The target is a VOC domain-containing protein from the Terrabacteria group.

Target sequence: MENKFELAHLGINTPDPESALELAKLLSLVFNLNPRHGQKSEFAGEYFECMKSPFLGENGHIAMRTPDLDAAVEELRGKGFAFKMETAAYTEDGKLKNIYLDDEFGGFAIHIMRG

Starting antibody Fv, numbered sequentially along each chain: VH: QVQLVQSGAEVKKPGSSVKVSCKASGGISIVSIVGWVRQAPGQGLEWVGSVLFTFGKANYARKFQGRVTITADKSSNIAYMELTSLRFEDTAVYYCARQEFLVYDDDDSPWSFVMDVWGQGTTVTVSS VL: QSALTQPPSASGSPGQSVTISCTGTYNDSGRYSYVSWYQQHAGKVPKLMIFEFDKRPSGVPDRFSGSKSGNTASLTVSGLQAEDEADYYCSSTAGKKWGLVFGGGTKLTVL

This is the structural model for those sequences.
Amino acid sequence: MENKFELAHLGINTPDPESALELAKLLSLVFNLNPRHGQKSEFAGEYFECMKSPFLGENGHIAMRTPDLDAAVEELRGKGFAFKMETAAYTEDGKLKNIYLDDEFGGFAIHIMRG
Amino acid sequence: QVQLVQSGAEVKKPGSSVKVSCKASGGISIVSIVGWVRQAPGQGLEWVGSVLFTFGKANYARKFQGRVTITADKSSNIAYMELTSLRFEDTAVYYCARQEFLVYDDDDSPWSFVMDVWGQGTTVTVSS
Amino acid sequence: QSALTQPPSASGSPGQSVTISCTGTYNDSGRYSYVSWYQQHAGKVPKLMIFEFDKRPSGVPDRFSGSKSGNTASLTVSGLQAEDEADYYCSSTAGKKWGLVFGGGTKLTVL
């Protein structure tokens, strides 16, 4: 049972919503990306998430996408990794949508997400 | 409110250069853009170029490529437009304007630019 | 870059409505670009009147309205007043980043 993981996006901490929007605009301008407003973040294309307030990870966060998130969580637990259960996010119908690993990697927090 | 104040009128000879300044009275961010627009007597508005303050990087209308240099000094909040090899048809009012980057919740057209704050204009007269 | 076409002139009597067209709002990729409108009185600097096709900045009277239909954006000035006599320019983003394009302008005369 080997779950596939793909890089989804890089999360960048910013101090406030205005800074997040400015950074997302800058990245979009430089790299010809489409900006997008989100609830917790401002996005530059698919790969850059600029957080509206500081969150986990000294250097920011990395999101890994997997088709079967529940199976992926079980696999990573089998490898000895723990999760920050307080970060678990769910869809409106109760399916796990994303969750952070307890450990940081190179100063980055890592979450895995369904998709 | 942000205000843009430009340098005074210039009278120049053909073949010379002019450098117009545009000082912003605050509100400069890492994404701030200043655009330059000219208007010859009796003519419409014509975009010349714009500069991104953070990196001092500029983009120019094709018509002016090679003769215009647009720069920014973030420490002083001043943008500059320099036009070289002046011709009689370069006689115009040159405006600077704050170029705002607007982001929309629209998948088909997610962004645009507007010029929401304008400088007072600088008249450049090219005559022999 | 896409050209924006405006009629060179428009006119109306006080109290009437006048509509100014701006055609060519689709970019080279076939996607539309948002249009803004600028007013310029003789000898004055341009002023932003409409952005995002139909939004007004603070301080612009609600008798100025904008709309879009297909490849054409429109500025409508209702309840026409003498001070509305000015040149009006539409503008959109050039297909490449940082660039803008302006229409040729429409001289609005109040009769």

Every structure and every effect on binding described here is computed rather than measured.

The first step makes the replacements heavy F101->L and P110->R, both in CDR-H3. Heavy F101 lies against target K25, L29 and P35, with a backbone hydrogen bond to K25, while heavy P110 rests on target N34. The variant is predicted to keep the affinity of the starting design, which remains the current lead. The leucine holds the hydrogen bond and the contacts with target L29 and P35, so an aromatic ring seems dispensable here. The arginine finds no partner, and a new salt bridge from heavy E100 to target K25 may offset the losses.

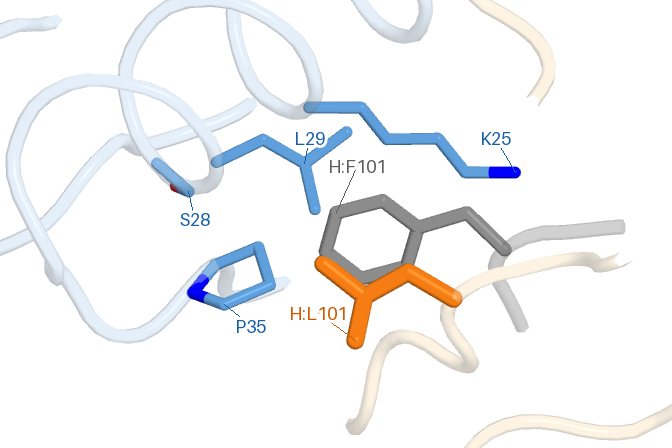
Heavy F101->L beside target K25, S28, L29 and P35, with the old side chain gray, the new one orange and the target blue. Throughout, dashed lines are the polar contacts of just the one model drawn; a bond that most other predictions lack is treated as absent in the text.

Next come heavy V31->S and Y104->P. Heavy V31, in CDR-H1, touches target E22 and K25; heavy Y104 has no lasting contact. Owing to this pair, the modelled complex strengthens, and the variant becomes the current lead. The serine hydrogen-bonds to target E22 and lies against K25 and L26, while the proline just grazes target H37. Heavy S29 also bonds to target E22, and heavy E100 pairs with target K25. A hydroxyl plausibly suits this charged stretch of helix better than valine, though the proline may contribute by stiffening CDR-H3.

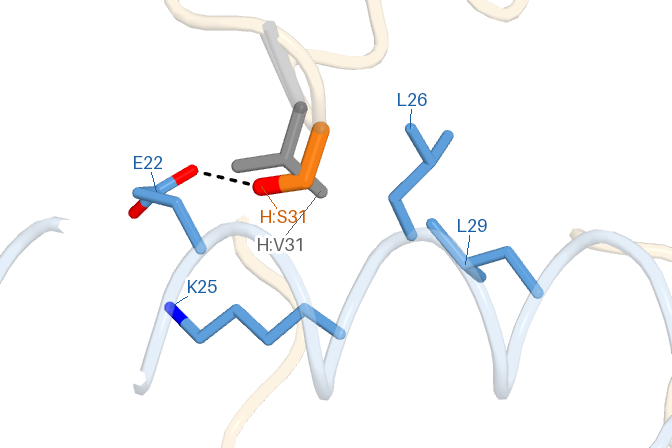
Heavy V31->S near target E22, K25, L26 and L29.

The third step combines heavy S29->R and S31->R with light K96->H. Both serines hydrogen-bond to target E22, and light K96 touches target N32 and bonds to N34. When these are introduced into the current lead, predicted binding is greatly weakened, and they are dropped. The antibody can no longer be placed reliably. Arginine might seem a natural partner for glutamate, but these long cations may crowd the helix and repel target K25.

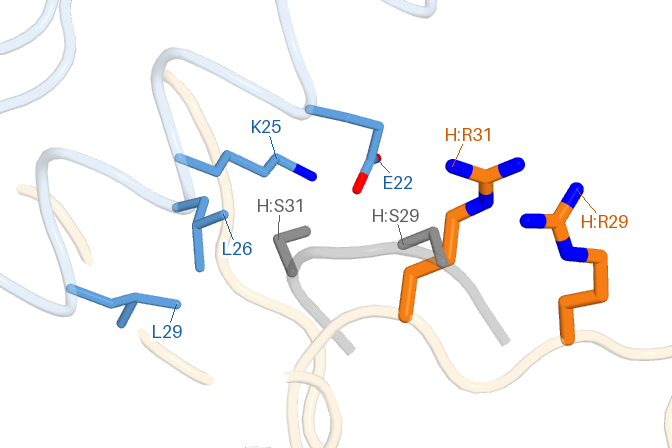
Heavy S31->R and S29->R laid onto the earlier design's pose, near target E22, K25, L26 and L29.

Step four makes heavy D105->Y and P110->G with light K96->E. Heavy D105 only brushes target H37, heavy P110 is now out of contact, and light K96 engages target N32 and N34. This variant is expected to gain affinity and takes over as the current lead. The tyrosine settles against target H37, while the glycine and glutamate merely skim target N34 and N32, respectively. Heavy S31 adds a backbone hydrogen bond to target E22, although heavy D107 loses its salt bridge to target R36. An aromatic ring against histidine is an attractive explanation, but it is not tested alone.

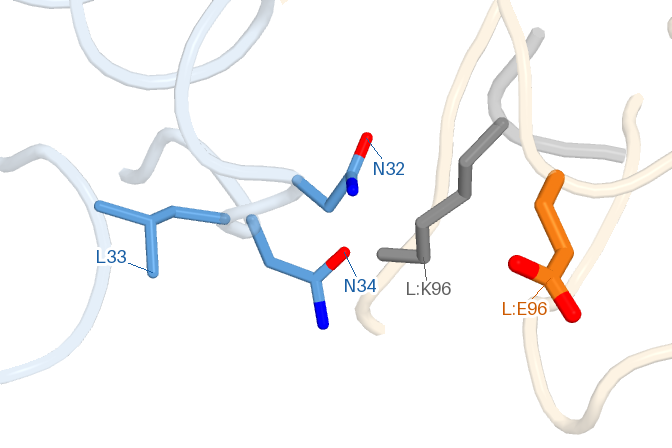
Light K96->E near target N32, L33 and N34.

Step five pairs heavy W111->Q with light P57->A. The tryptophan covers target S28, L29 and N32 and hydrogen-bonds to the backbone of L33; the proline makes no contact. With these replacements, the predicted complex weakens sharply, so the current lead stands. Glutamine keeps the hydrogen bond but gives up the ring's packing, and heavy V103 leaves target R36. In this setting, the lost surface probably goes uncompensated.

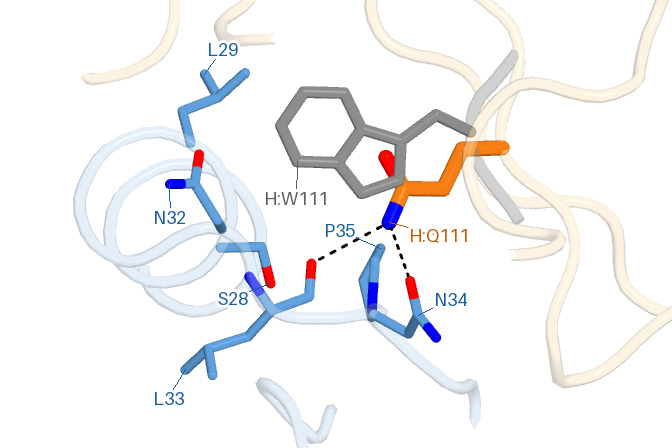
Heavy W111->Q beside target S28, L29, N32 and L33.

Back in CDR-H1, we have heavy S31->T and I33->W. The serine bonds to target E22, and the isoleucine touches target L29. When both enter the current lead, computed binding is weakened, and neither is kept. The threonine bonds to target K25 instead, the tryptophan stays against target L29, and heavy S29 loses target E22 altogether. The added bulk may shift the loop, trading its hold on the glutamate for less useful hydrophobic contacts.

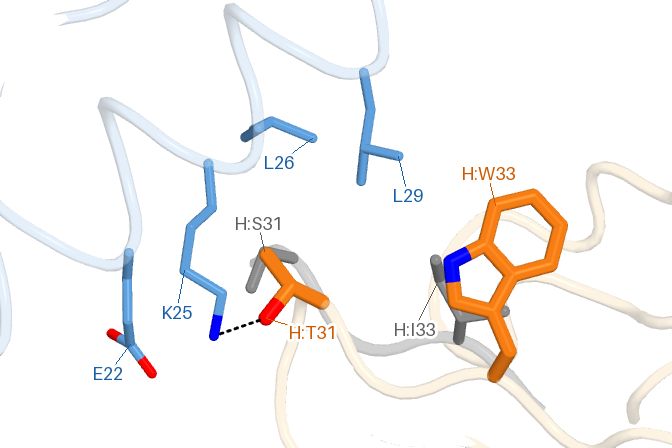
Heavy S31->T and I33->W near target E22, K25, L26 and L29.

Step seven brings heavy V103->L and W111->I. The valine nestles among target K25, P35, R36 and H37, with a backbone hydrogen bond to H37, and the tryptophan spans target S28, L29, N32 and L33. The variant is predicted to lose much of its affinity and is set aside. Leucine retains the hydrogen bond but loses target K25 and R36, suggesting a poorer fit. Isoleucine only grazes target N34, and its side chain cannot donate a hydrogen bond to the target's L33 backbone.

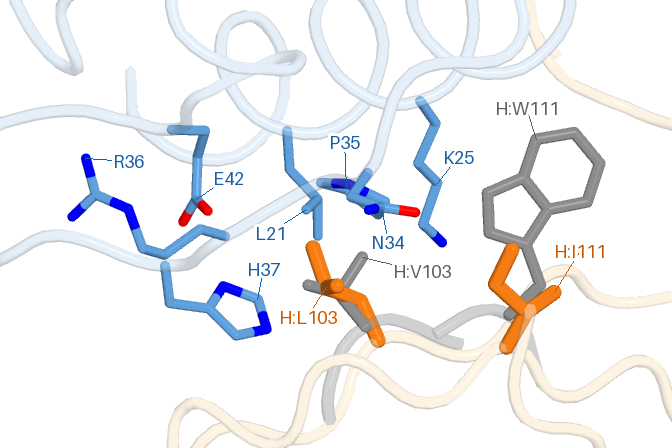
Heavy V103->L and W111->I near target K25, N34, P35, R36 and H37.

Step eight makes heavy I30->H, V103->E and S109->Y. Heavy I30 leans on target E22 and L26, heavy V103 fills its niche beside target P35, and heavy S109 touches target N34. Owing to these replacements, the modelled complex weakens severely, and the current lead is unchanged. No dependable arrangement emerges. Burying a carboxylate where valine sat could be costly, but the other replacements may matter as much.

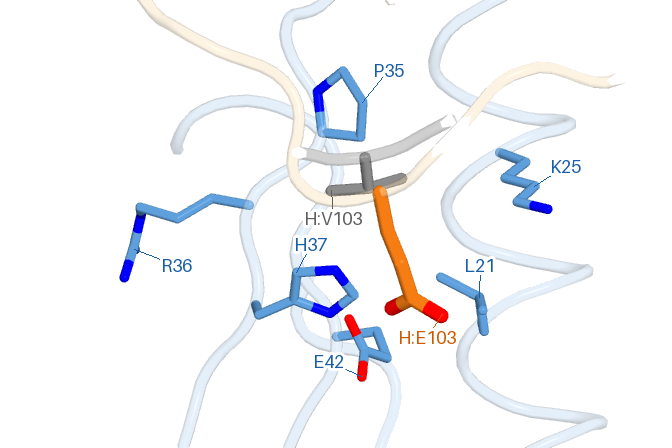
Heavy V103->E laid onto the earlier design's pose, among target L21, K25, P35, R36 and H37.

Then come heavy F101->I and V103->A. The phenylalanine contacts target K25, S28, L29 and P35, and the valine lies between target K25 and the strand running from P35 to H37. When the pair is introduced, predicted binding is much weakened, and the variant is discarded. Isoleucine loses target S28 and the backbone bond to K25, alanine no longer reaches target K25 or R36, and heavy W111 slips off target L29 and L33. Shrinking both neighbours probably leaves the interface underfilled.

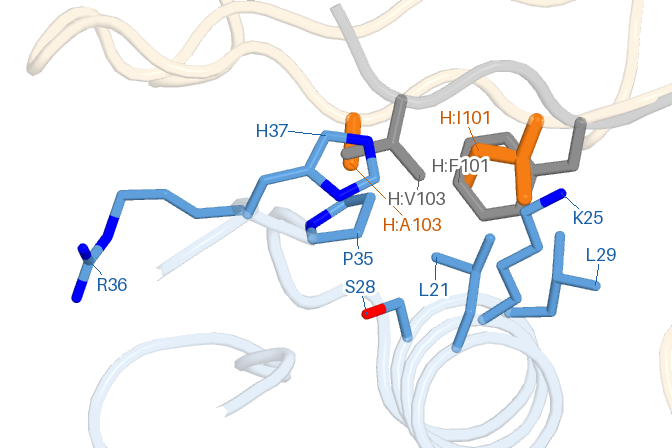
Heavy V103->A and F101->I near target K25, L29, P35 and H37.

Step ten combines heavy F55->L, F101->I and W111->Q. These aromatics rest, respectively, on target L26, on the patch formed by target K25, L29 and P35, and on the end of the target's helix around S28. The variant is expected to gain affinity and becomes the current lead. The leucine lightly touches target L26 and V30, and the isoleucine keeps its patch. Glutamine now hydrogen-bonds to the target backbone at both S28 and L33, and heavy P104 forms a main-chain bond with target H37.

Both CDR-H3 replacements appeared in variants that fared far worse, so context matters. Here heavy V103 is intact, and a smaller residue at heavy 101 may let the glutamine approach target S28. The part played by heavy L55 cannot be separated out.

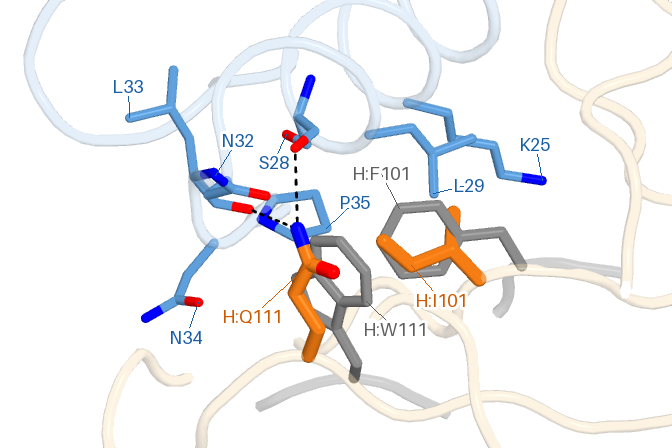
Heavy W111->Q and F101->I near target K25, S28, L29, L33 and P35.

Step eleven makes heavy G56->N, G110->V and M115->L. Of these positions, only heavy G110 reaches the target, brushing N34. With these replacements, the predicted complex stays about as stable as before, and the current lead is retained. The valine brushes the same asparagine and the others remain out of contact, so these peripheral sites appear tolerant.

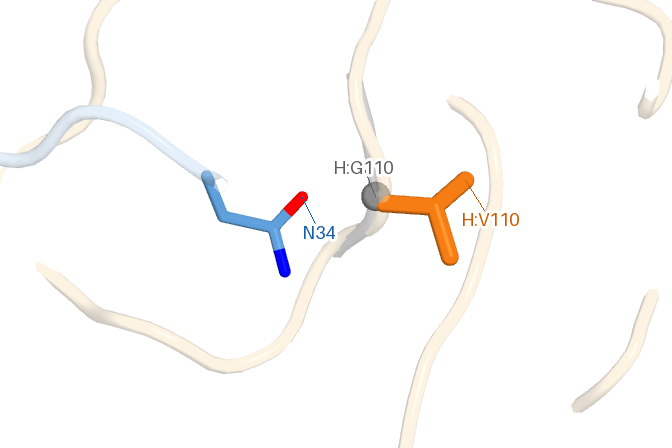
Heavy G110->V beside target N34.

Step twelve takes light Y32->F and P57->A, where neither original residue contacts the target. When they are introduced, computed binding is essentially unchanged, and they are not carried forward. Neither new side chain engages, though light K97 picks up a hydrogen bond to target N32. The tolerance of light P57->A here suggests that the loss in step five came mainly from heavy W111->Q in that background.

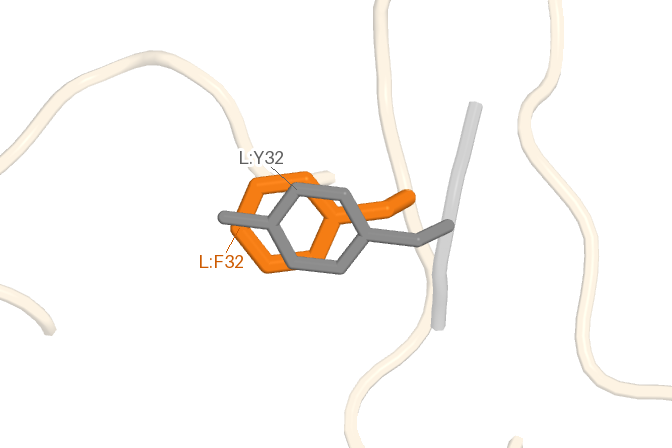
Light Y32->F, with no target residue close enough to be drawn.

Next are heavy E100->Q and D108->G. The glutamate forms the salt bridge with target K25, while the aspartate has no regular partner. The variant is predicted to lose affinity and is not adopted. Glutamine makes only glancing contact with the lysine, the glycine makes none, and heavy S31 loses target L26. Since glutamine is similar in shape to glutamate, the missing charge is the likely cause, although glycine could also loosen the loop.

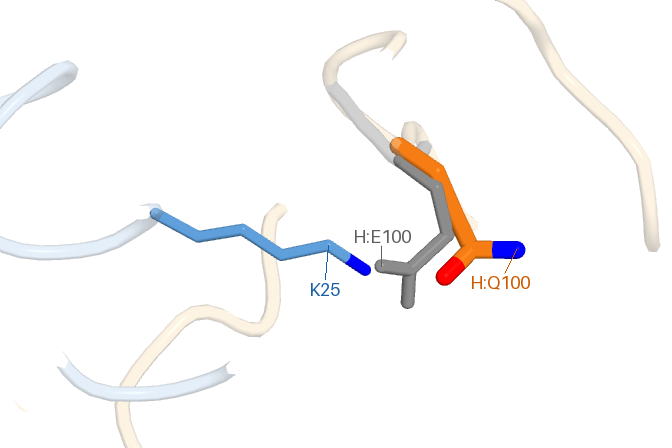
Heavy E100->Q beside target K25.

Step fourteen makes heavy S31->K, E100->Q and I101->D. All three original residues contact target K25; the serine also bonds to target E22, and the isoleucine covers target L29 and P35. Owing to these replacements, the modelled complex weakens drastically, and they are rejected. The binding geometry becomes uncertain. Plausibly, the new lysine repels target K25 just as its acidic partner is removed, while aspartate suits the hydrophobic patch poorly.

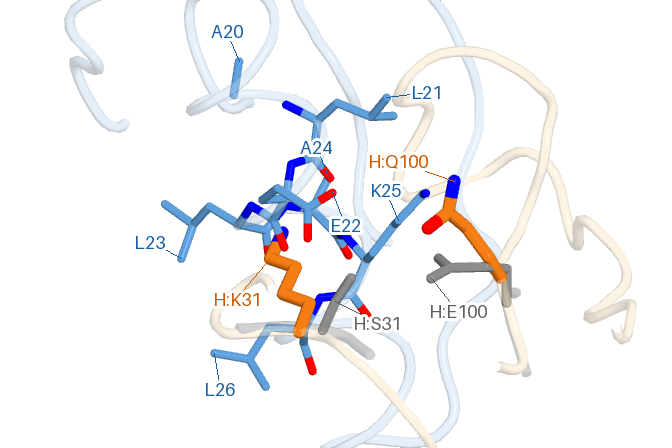
Heavy S31->K and E100->Q laid onto the earlier design's pose, near target E22, K25 and L26.

Step fifteen brings heavy E100->W, Y105->L and S109->Q. The original residues pair with target K25, lie against target H37 and make a backbone hydrogen bond to target N34, respectively. When these enter the current lead, predicted binding is greatly weakened, and the lead stays. Tryptophan only skims target E22 and K25, leucine loses target H37, and glutamine preserves the backbone bond. Losing the salt bridge and the aromatic contact together probably accounts for the drop.

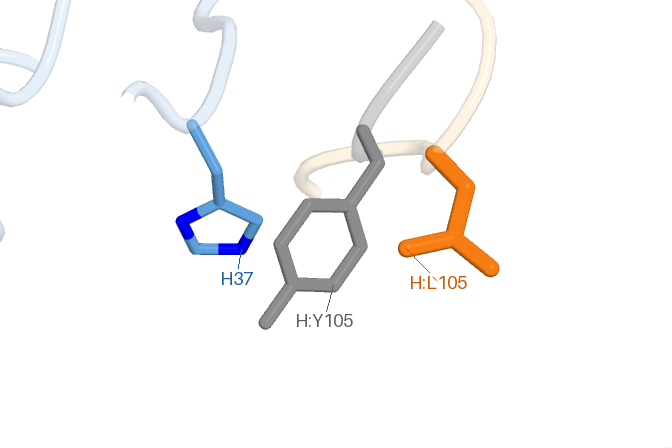
Heavy Y105->L near target H37.

The best design is therefore the one from step ten, predicted to bind far better than the start. It carries heavy V31->S, F55->L, F101->I, Y104->P, D105->Y, P110->G and W111->Q, with light K96->E.

Final sequence: VH: QVQLVQSGAEVKKPGSSVKVSCKASGGISISSIVGWVRQAPGQGLEWVGSVLFTLGKANYARKFQGRVTITADKSSNIAYMELTSLRFEDTAVYYCARQEILVPYDDDSGQSFVMDVWGQGTTVTVSS VL: QSALTQPPSASGSPGQSVTISCTGTYNDSGRYSYVSWYQQHAGKVPKLMIFEFDKRPSGVPDRFSGSKSGNTASLTVSGLQAEDEADYYCSSTAGEKWGLVFGGGTKLTVL

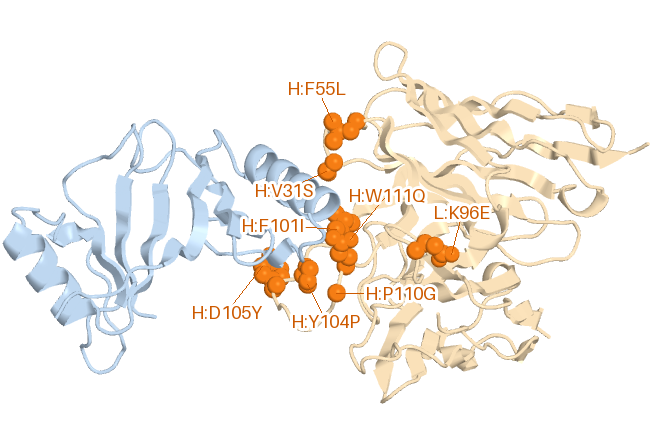
The whole final complex, with the target pale blue, the antibody pale orange and the side chains that differ from the start as orange spheres.

Taken together, the predictions favor a binder that holds the target's helix from E22 to L29 and the adjoining strand from P35 to H37, mostly through CDR-H1 and CDR-H3. They favor small hydroxyl side chains at heavy 29 and 31 for target E22, and a glutamate at heavy 100 for target K25. Target L26 and L29 want hydrophobic cover, supplied by heavy I30, I33, L52, I101 and F113 and light W98. Along the strand, the preferred arrangement is valine at heavy 103, backbone bonds to target H37 from heavy 103 and 104, and tyrosine at heavy 105. Heavy 111 appears to need a donor for the target's backbone, with glutamine favored only alongside heavy I101 and L55.

The predictions argue against long cations or extra bulk in CDR-H1, removing the charge at heavy 100, acids at heavy 101 or 103, and resizing heavy V103. Since every replacement is made in company, these preferences remain inferences.